Designing a nanobody against a Sphingobacteriaceae helix-turn-helix protein

This site posed a problem of mixed chemistry. The target, a helix-turn-helix protein from Sphingobacteriaceae, offered a greasy patch of leucine, valine, proline and tyrosine, bordered by charges of both signs and exposed backbone. A binder had to cover the patch without stranding those polar groups away from water or a partner.

Target sequence: MDNKPHATDVDTYLIEKVKELRTKKGISQAKLALALDVSVGYIGHVESPKDRTKYSLSMLPKLAAALECEYADLLPPI

Starting nanobody: QVQLVESGGGLVQAGGSLRLSCAASGSSVSAGIMGWYRQAPGKQRELVAAIYSSGDTLYADSVKGRFTISRDNAKNTVYLQMNSLKPGDTAVYYCNLLIREGGSLRQYWGQGTQVTVSS

Structure prediction before any mutation:
């Protein structure tokens, strides 16, 4: 199984960037969960370092909307 | 092997139109998010337009009403129709595919196509 960093880097970058932006804007996990129409537990799992839960691709527009940014801002720079 | 090939760039006078094409191979254009980015000299690459797997679209404020992104699943190609072009639209335009492959989120980029808008 291929564990190359760039594949992991995109998911990890996305998770860390979402946490960074929501925290900076004062958006709780519960408030983010409401905006995404997911459980608070889901956000907690995604943000947990030991958990393999990831944001789905379809959530990207909702994440961008909730964080008042563009989805490209949540992805690694070129 | 996912590959993206842009075409359709060129030199056009202000007020003119161009249509960019992004032909994909190795993946479907509907499997993820297809996007058009542009980068002018000395500036950061910026998202111009995107089309989601659902068919929903997104545009940068600077191009709303002038640019249209569309998808042709049969040709596995995404287009950017650029109307009412302005000198400020001059940039290299890049096609991007964001897709989840085998549990991993991956980005793929094309080589870029130059668009130059003369006043």
């Amino acid at each position: 199984m291929d564990n190359k960093p760039h594949a992991t880097d995109v998911d990890t970058y996305l998770i860390e960037k979402v946490k960074e932006l929501r925290t900076k804007k004062g958006i709780s996990q519960a408030k983010l969960a409401l905006a995404l129409d997911v459980s608070v537990g889901y956000i907690g799992h995604v943000e947990s370092p030991k958990d393999r839960t990831k944001y789905s691709l379809s959530m990207l527009p909702k994440l961008a909307a909730a964080l008042e940014c563009e989805y490209a801002d949540l992805l690694p720079p070129i | 092997q996912v590959q993206l090939v842009e075409s359709g760039g060129g030199l056009v006078q202000a007020g003119g139109s161009l249509r960019l094409s992004c032909a994909a191979s190795g993946s479907s254009v509907s499997a993820g998010i297809m996007g058009w980015y542009r980068q002018a000299p000395g500036k950061q690459r910026e998202l111009v337009a995107a089309i989601y797997s659902s068919g929903d679209t997104l545009y940068a404020d600077s191009v709303k009403g002038r640019f249209t992104i569309s998808r042709d699943n049969a040709k596995n190609t995404v287009y950017l129709q650029m109307n009412s072009l302005k000198p400020g639209d001059t940039a290299v335009y890049y096609c991007n595919l964001l897709i989840r492959e085998g549990g991993s989120l991956r980005q793929y980029w094309g080589q870029g196509t130059q668009v130059t808008v003369s006043s």

None of these binders was made or assayed, so every structure and outcome here is a computed prediction.

In the starting model, the binder's Ile33, Leu47, Ala50 and Leu58 surrounded target Tyr71, while CDR3 reached target Val10, Asp11, Lys54 and Leu57. Each round applied replacements to the incumbent, meaning the best design so far.

1. G103D+L105Y changed two CDR3 residues. Binder Gly103 had hydrogen-bonded through its backbone to target Lys54, while Leu105 lay against target Val10 and made a backbone hydrogen bond to Asp11. The prediction suggested that this pair left affinity far lower. The variant had no reliable placement on the target, so its contacts could not be read. Lost glycine flexibility or the bulk of tyrosine may have disturbed the loop.

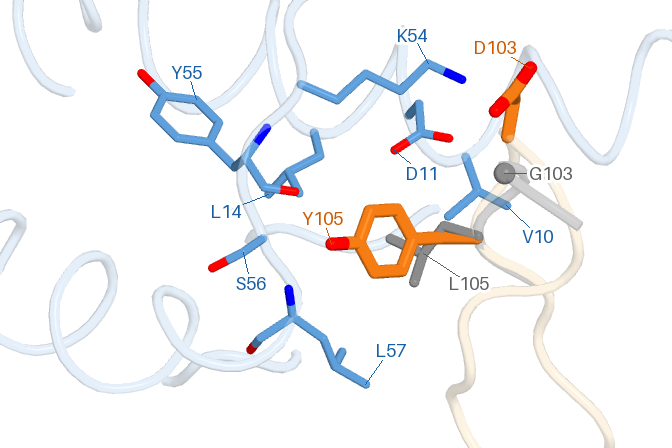
G103D+L105Y is overlaid on the earlier pose near target Val10, Asp11 and Lys54, with old side chains gray, new ones orange and target residues blue. Dashes in these pictures mark polar contacts in a single prediction; only those that persist from model to model count as bonds in the text.

2. G35L+Y52T replaced binder Gly35, which had no consistent target contact, and Tyr52, which rested on target Pro61. Bearing these replacements, the binder was predicted to bind much less strongly. No dependable complex emerged. Leucine may have crowded the binding face, or threonine may have been too short to cover the proline.

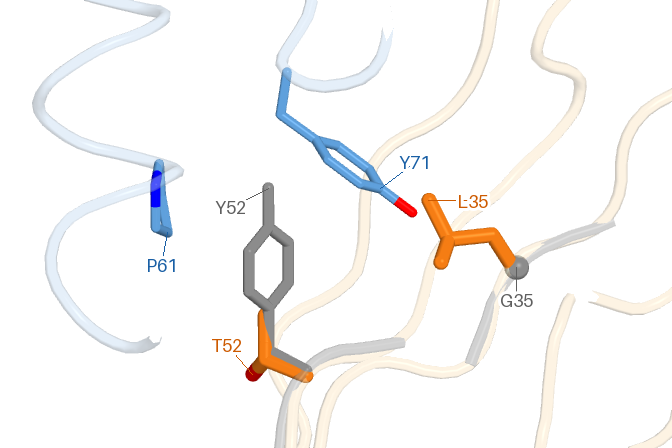
G35L+Y52T is laid onto the earlier pose beside target Pro61 and Tyr71.

3. Y52N+G103N put asparagine at the binder positions that had met target Pro61 and Lys54. For this variant, computed affinity declined sharply, and the binding geometry was uncertain. A small polar amide is generally a poor partner for a proline ring, although losing the loop glycine could equally have been responsible.

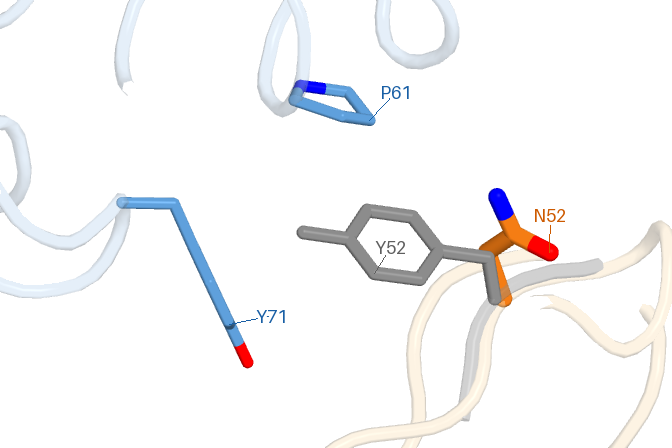
Y52N is superimposed on the earlier pose near target Pro61 and Tyr71.

4. L98F+R106F replaced binder Leu98, which sat against target Leu57 and Leu75, and Arg106, which only grazed target Ala7. Relative to the incumbent, predicted binding deteriorated greatly. The model offered no trustworthy arrangement. Perhaps a rigid ring did not fit where the leucine had nestled, but neither replacement was tried alone.

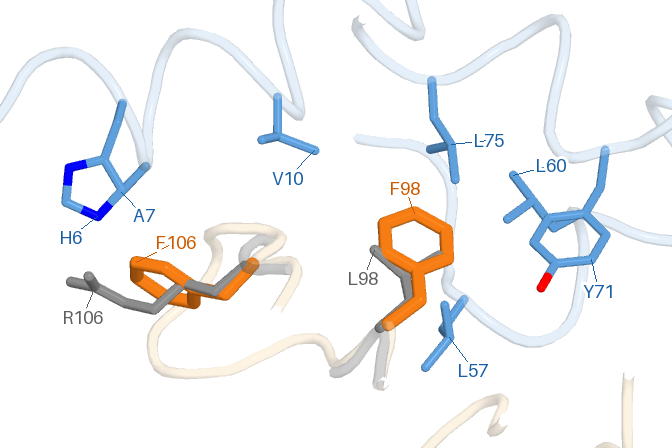
L98F+R106F is laid onto the earlier pose with target Ala7, Leu57 and Leu75.

5. L105Y+Q107W altered binder Leu105, on target Val10 and Asp11, and Gln107, in light contact with target Leu75 and Pro76. It appeared that these replacements left modelled affinity far lower. Again the binder's position was unresolved. Tyrosine at 105 was shared with round 1, which suggested limited room there without proving it.

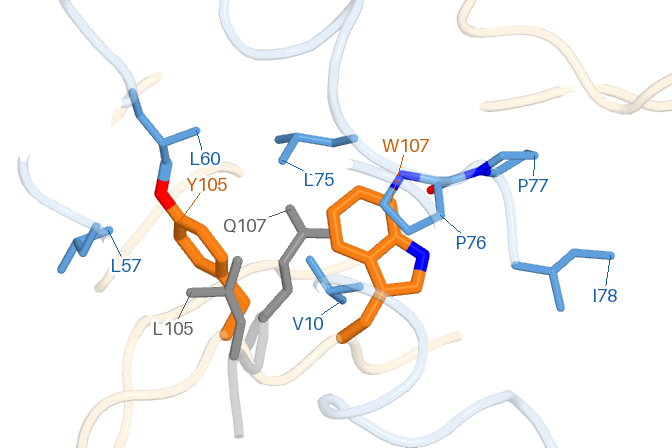
L105Y+Q107W is shown with target Val10, Leu57, Leu75 and Pro76.

6. G35D+Q107R introduced charges at binder Gly35, which had no lasting target contact, and Gln107, which brushed target Leu75 and Pro76. With this pair, the binder was expected to bind less strongly, though the drop was smaller than in earlier rounds. There was no credible pose to inspect. One possible cost was placing aspartate close to a nonpolar interface.

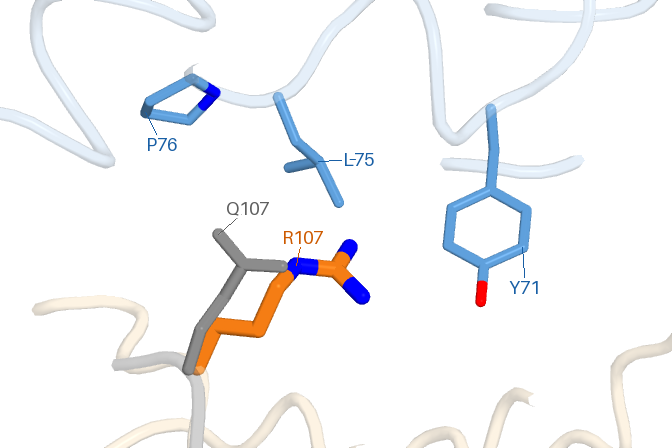
Q107R is overlaid on the earlier pose near target Tyr71, Leu75 and Pro76.

7. I33F+A50Y enlarged two binder residues touching target Tyr71, with Ile33 also meeting target Leu57 and Leu60. For this variant, predicted affinity declined steeply. No settled binding mode was found, and two added rings may have filled the space the target's tyrosine needed. The starting design remained the incumbent.

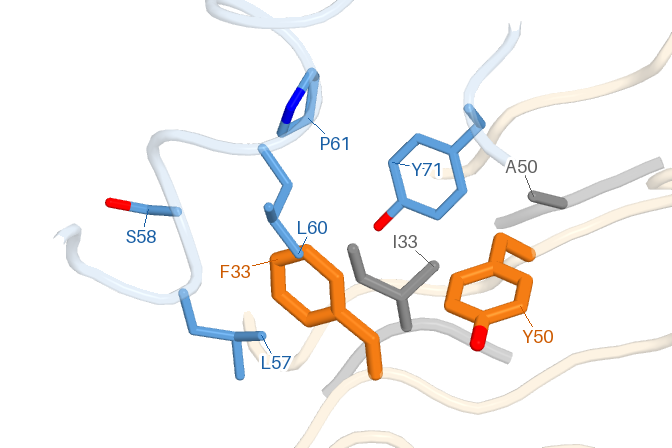
I33F+A50Y is shown among target Leu57, Leu60, Pro61 and Tyr71.

8. Y52L+S104R replaced binder Tyr52, on target Pro61, and Ser104, which skimmed target Asp11. Relative to the incumbent, predicted binding improved, and both replacements were carried forward. Binder Leu52 kept the proline contact, Arg104 still only skimmed the aspartate, and Leu47 lost its contact with target Ala72. Leucine plausibly preserved nonpolar coverage that threonine and asparagine could not, but the contacts did not explain the gain.

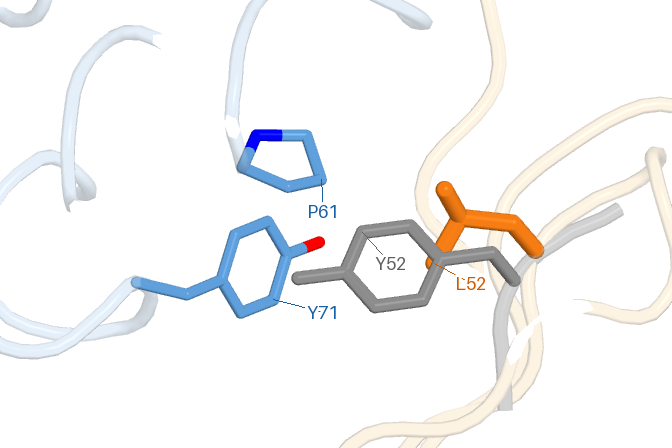
Y52L is shown beside target Pro61 and Tyr71.

9. R104K+L105I exchanged binder Arg104, lightly touching target Asp11, and Leu105, now lying against target Val10 and Asp11. By the prediction, this left affinity about where it was, so the incumbent stayed. Binder Lys104 kept the light touch, and Ile105 retained its packing and backbone hydrogen bond while reaching target Leu57. Binder Ala50 also picked up target Tyr71. Conserving the charge at one position and the aliphatic character at the other probably accounted for the tolerance.

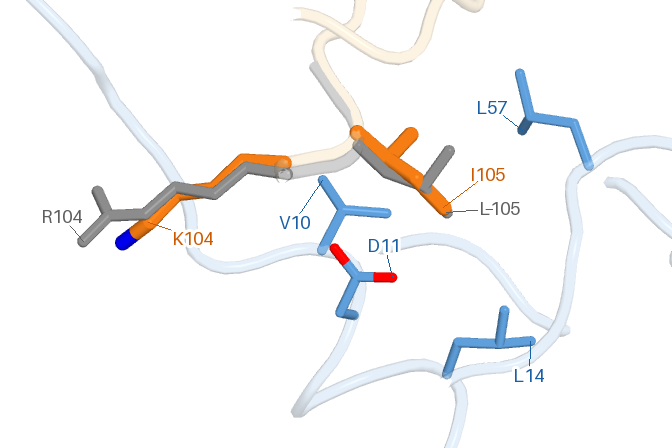
R104K+L105I is shown with target Val10, Asp11, Leu14 and Leu57.

10. L58I+G103R changed binder Leu58, which leaned on target Tyr71, and Gly103, by now only just reaching target Asp11 and Lys54. Bearing these replacements, the binder was predicted to bind less strongly. Its Ile58 lost steady contact, and its Arg103 pressed against target Arg52, bringing like charges together. Elsewhere, binder Leu98 gained packing and Leu105 a backbone hydrogen bond with target Val10, while binder Tyr108 met target Ala7. Repulsion, the lost tyrosine contact or both apparently outweighed those additions.

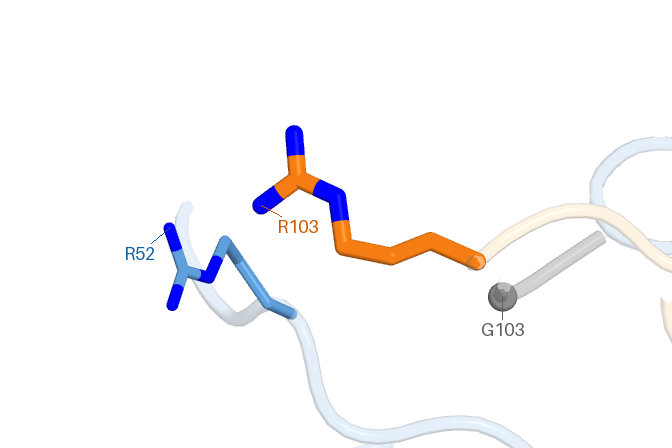
G103R is shown next to target Arg52.

11. S54N+R100E replaced binder Ser54, which had no regular target contact, and Arg100, which formed a salt bridge with target Asp11, lay against Lys54 and hydrogen-bonded to the Tyr55 backbone. For this variant, predicted affinity improved greatly, making it the incumbent. Binder Asn54 remained out of steady contact, while Glu100 settled against target Leu57 and hydrogen-bonded to its backbone. Binder Leu47 and Ala50 regained target Ala72 and Tyr71, respectively, and binder Gln107 bonded to the backbone of target Pro76. In this design, binder Arg104 also formed a salt bridge with target Asp9. The charge reversal was the likelier cause, though it was not isolated. It removed a positive charge from beside the target's lysine and supplied an acceptor for a backbone amide, which may have been worth more than the old salt bridge.

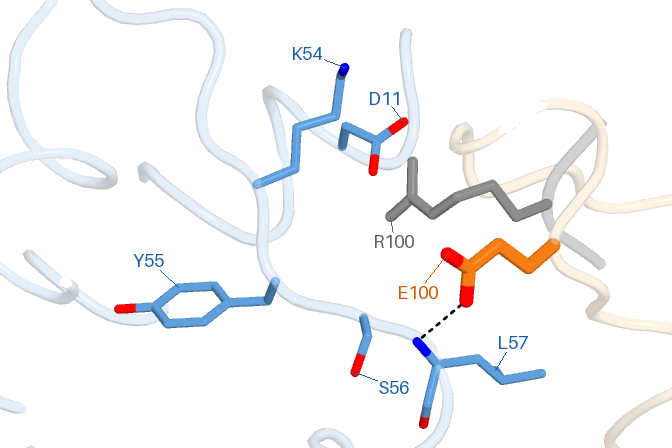
R100E is shown with target Asp11, Lys54, Tyr55 and Leu57.

12. L58P+R104Q altered binder Leu58, on target Tyr71, and Arg104, which paired with target Asp9 despite lying near Lys54. Relative to the incumbent, computed binding deteriorated. Binder Pro58 still met the tyrosine, now joined by Leu52, but Gln104 only brushed target Asp11 and Lys54. Binder Tyr37, Leu47 and Gln107 lost their respective links to target Ala72, Tyr71 and Pro76. The missing salt bridge or a strand distorted by proline could have loosened the fit.

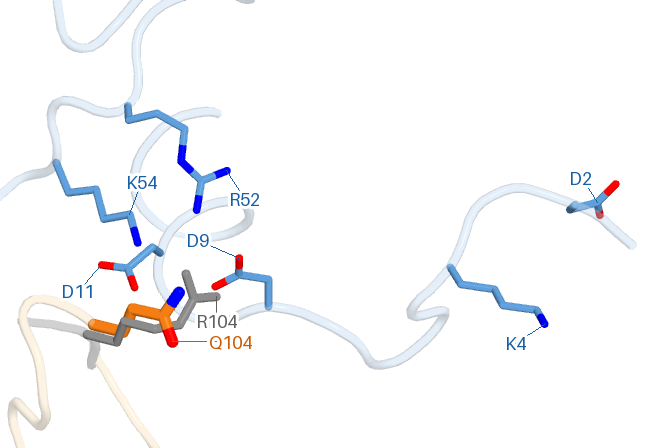
R104Q is shown near target Asp9, Asp11 and Lys54.

13. R104T+Q107F replaced binder Arg104, the partner of target Asp9, and Gln107, which touched target Val10 and bonded to the Pro76 backbone. The model indicated that this left affinity far lower. Binder Thr104 hydrogen-bonded to target Lys54, Phe107 spread over target Val10, Leu75 and Pro76, and Ala50 slipped off target Tyr71. The added nonpolar contact seemingly could not repay the lost salt bridge and backbone bond.

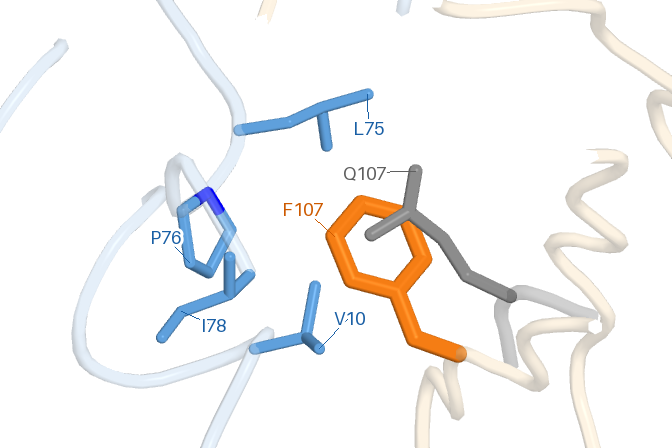
Q107F is shown with target Val10, Leu75, Pro76 and Ile78.

14. R104S+Q107Y changed the same binder residues, which had engaged target Asp9, Val10 and Pro76. With this pair, the binder was expected to bind much less strongly. Its Ser104 bonded to the backbone of target His6. Its Tyr107 lay on target Val10, Pro76 and Ile78 and kept the Pro76 hydrogen bond, while its Tyr37 lost target Ala72. Since keeping that bond brought no rescue, suspicion fell on the missing arginine, the aromatic bulk or both.

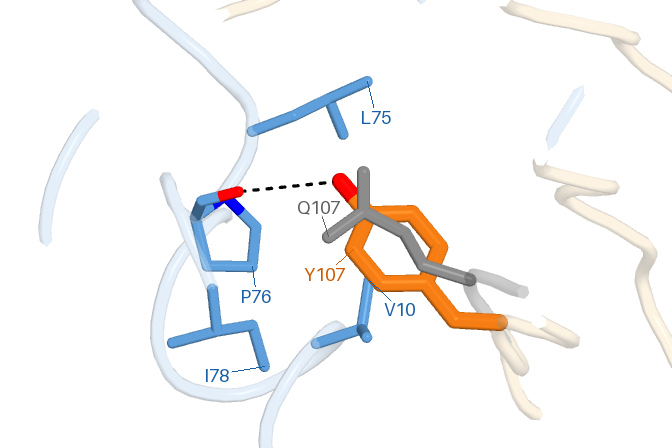
Q107Y is shown beside target Val10, Leu75, Pro76 and Ile78.

15. A50V+L105Q replaced binder Ala50, against target Tyr71, and Leu105, seated among target Val10, Asp11 and Leu57. For this variant, modelled affinity declined heavily, and the complex could not be placed reliably. Glutamine may have put a polar group into a largely greasy spot, or valine may have crowded the tyrosine.

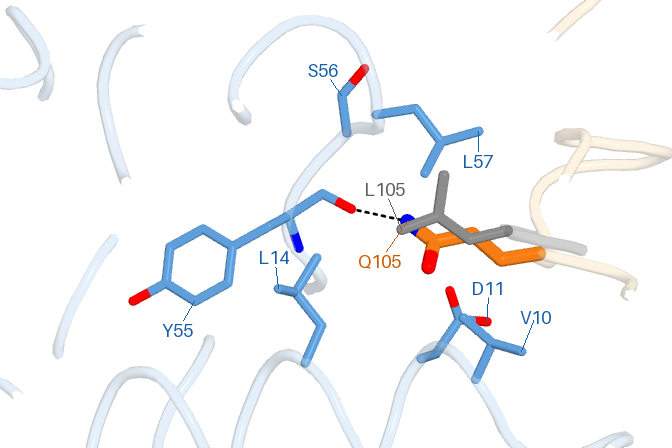
L105Q is shown among target Val10, Asp11, Leu14 and Leu57.

16. R104V+L105Y altered binder Arg104, bridged to target Asp9, and Leu105, resting on target Val10, Asp11 and Leu57. Relative to the incumbent, predicted binding deteriorated severely, with no dependable pose. Every variant carrying Tyr105 had fared this way, consistent with the ring being too large, although valine also removed the neighbouring charge here.

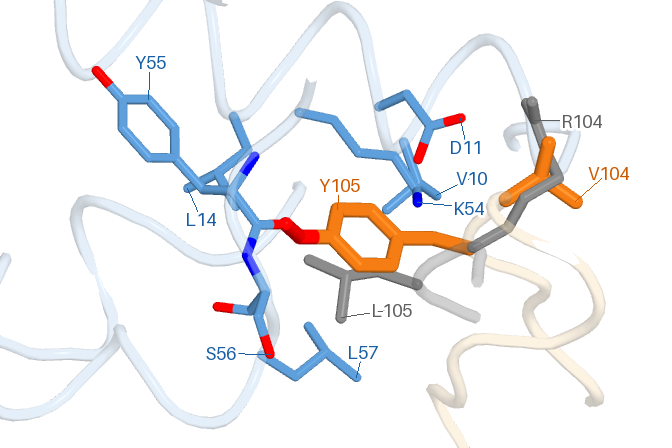
R104V+L105Y is shown with target Val10, Asp11, Lys54 and Leu57.

17. A31G+R104N changed binder Ala31, which grazed target Leu57, and Arg104, the partner of target Asp9. It seemed that these replacements left predicted affinity lower. Binder Gly31 kept the faint contact, and Asn104 hydrogen-bonded to target Lys54. With so little altered at position 31, the lost salt bridge was the more plausible explanation.

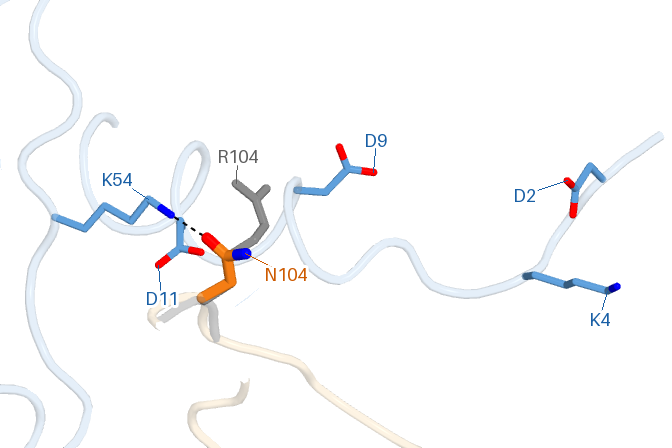
R104N is shown near target Asp9, Asp11 and Lys54.

The best design overall came from round 11 and carried Y52L+S54N+R100E+S104R. It was predicted to bind far better than the starting nanobody, and its interface was modelled with confidence.

Final sequence: QVQLVESGGGLVQAGGSLRLSCAASGSSVSAGIMGWYRQAPGKQRELVAAILSNGDTLYADSVKGRFTISRDNAKNTVYLQMNSLKPGDTAVYYCNLLIEEGGRLRQYWGQGTQVTVSS

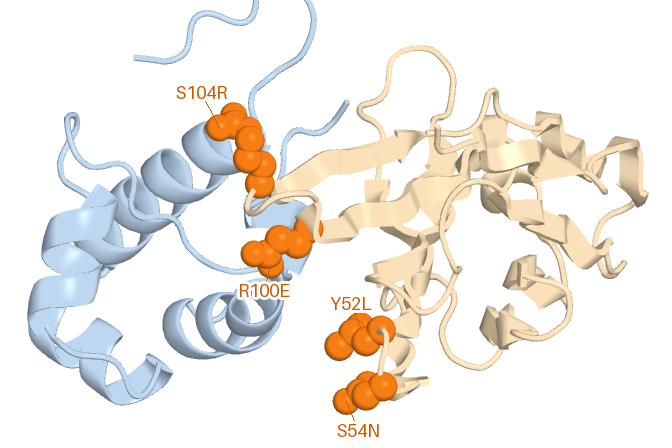
The whole final complex is shown with the target pale blue, the binder pale orange and the side chains that differ from the start as orange spheres.

The predictions favored a closely fitted nonpolar face. Binder Ile33, Leu47, Ala50 and Leu58 surrounded target Tyr71, framework Tyr37 and Trp109 covered target Ala72 and Ile78, and binder Leu98 met target Leu57 and Leu75. Binder position 105 suited leucine or isoleucine against target Val10 and Leu57, with its backbone bonded to Asp11. At binder position 52, the design with leucine fared better than those with short polar residues.

Around that face, the predictions favored glutamate at binder position 100 for the backbone of target Leu57, glutamine at 107 for the backbone of target Pro76, and a long positive side chain at 104, where arginine reached target Asp9. They disfavored designs with added aromatic rings at binder positions 33, 50, 98, 105 or 107, a neutral residue in place of Arg104, or replacements of Gly35, Leu58 or Gly103. Because all replacements came in pairs, these preferences remain inferences, best supported where they recurred with different partners, as at positions 104 and 105.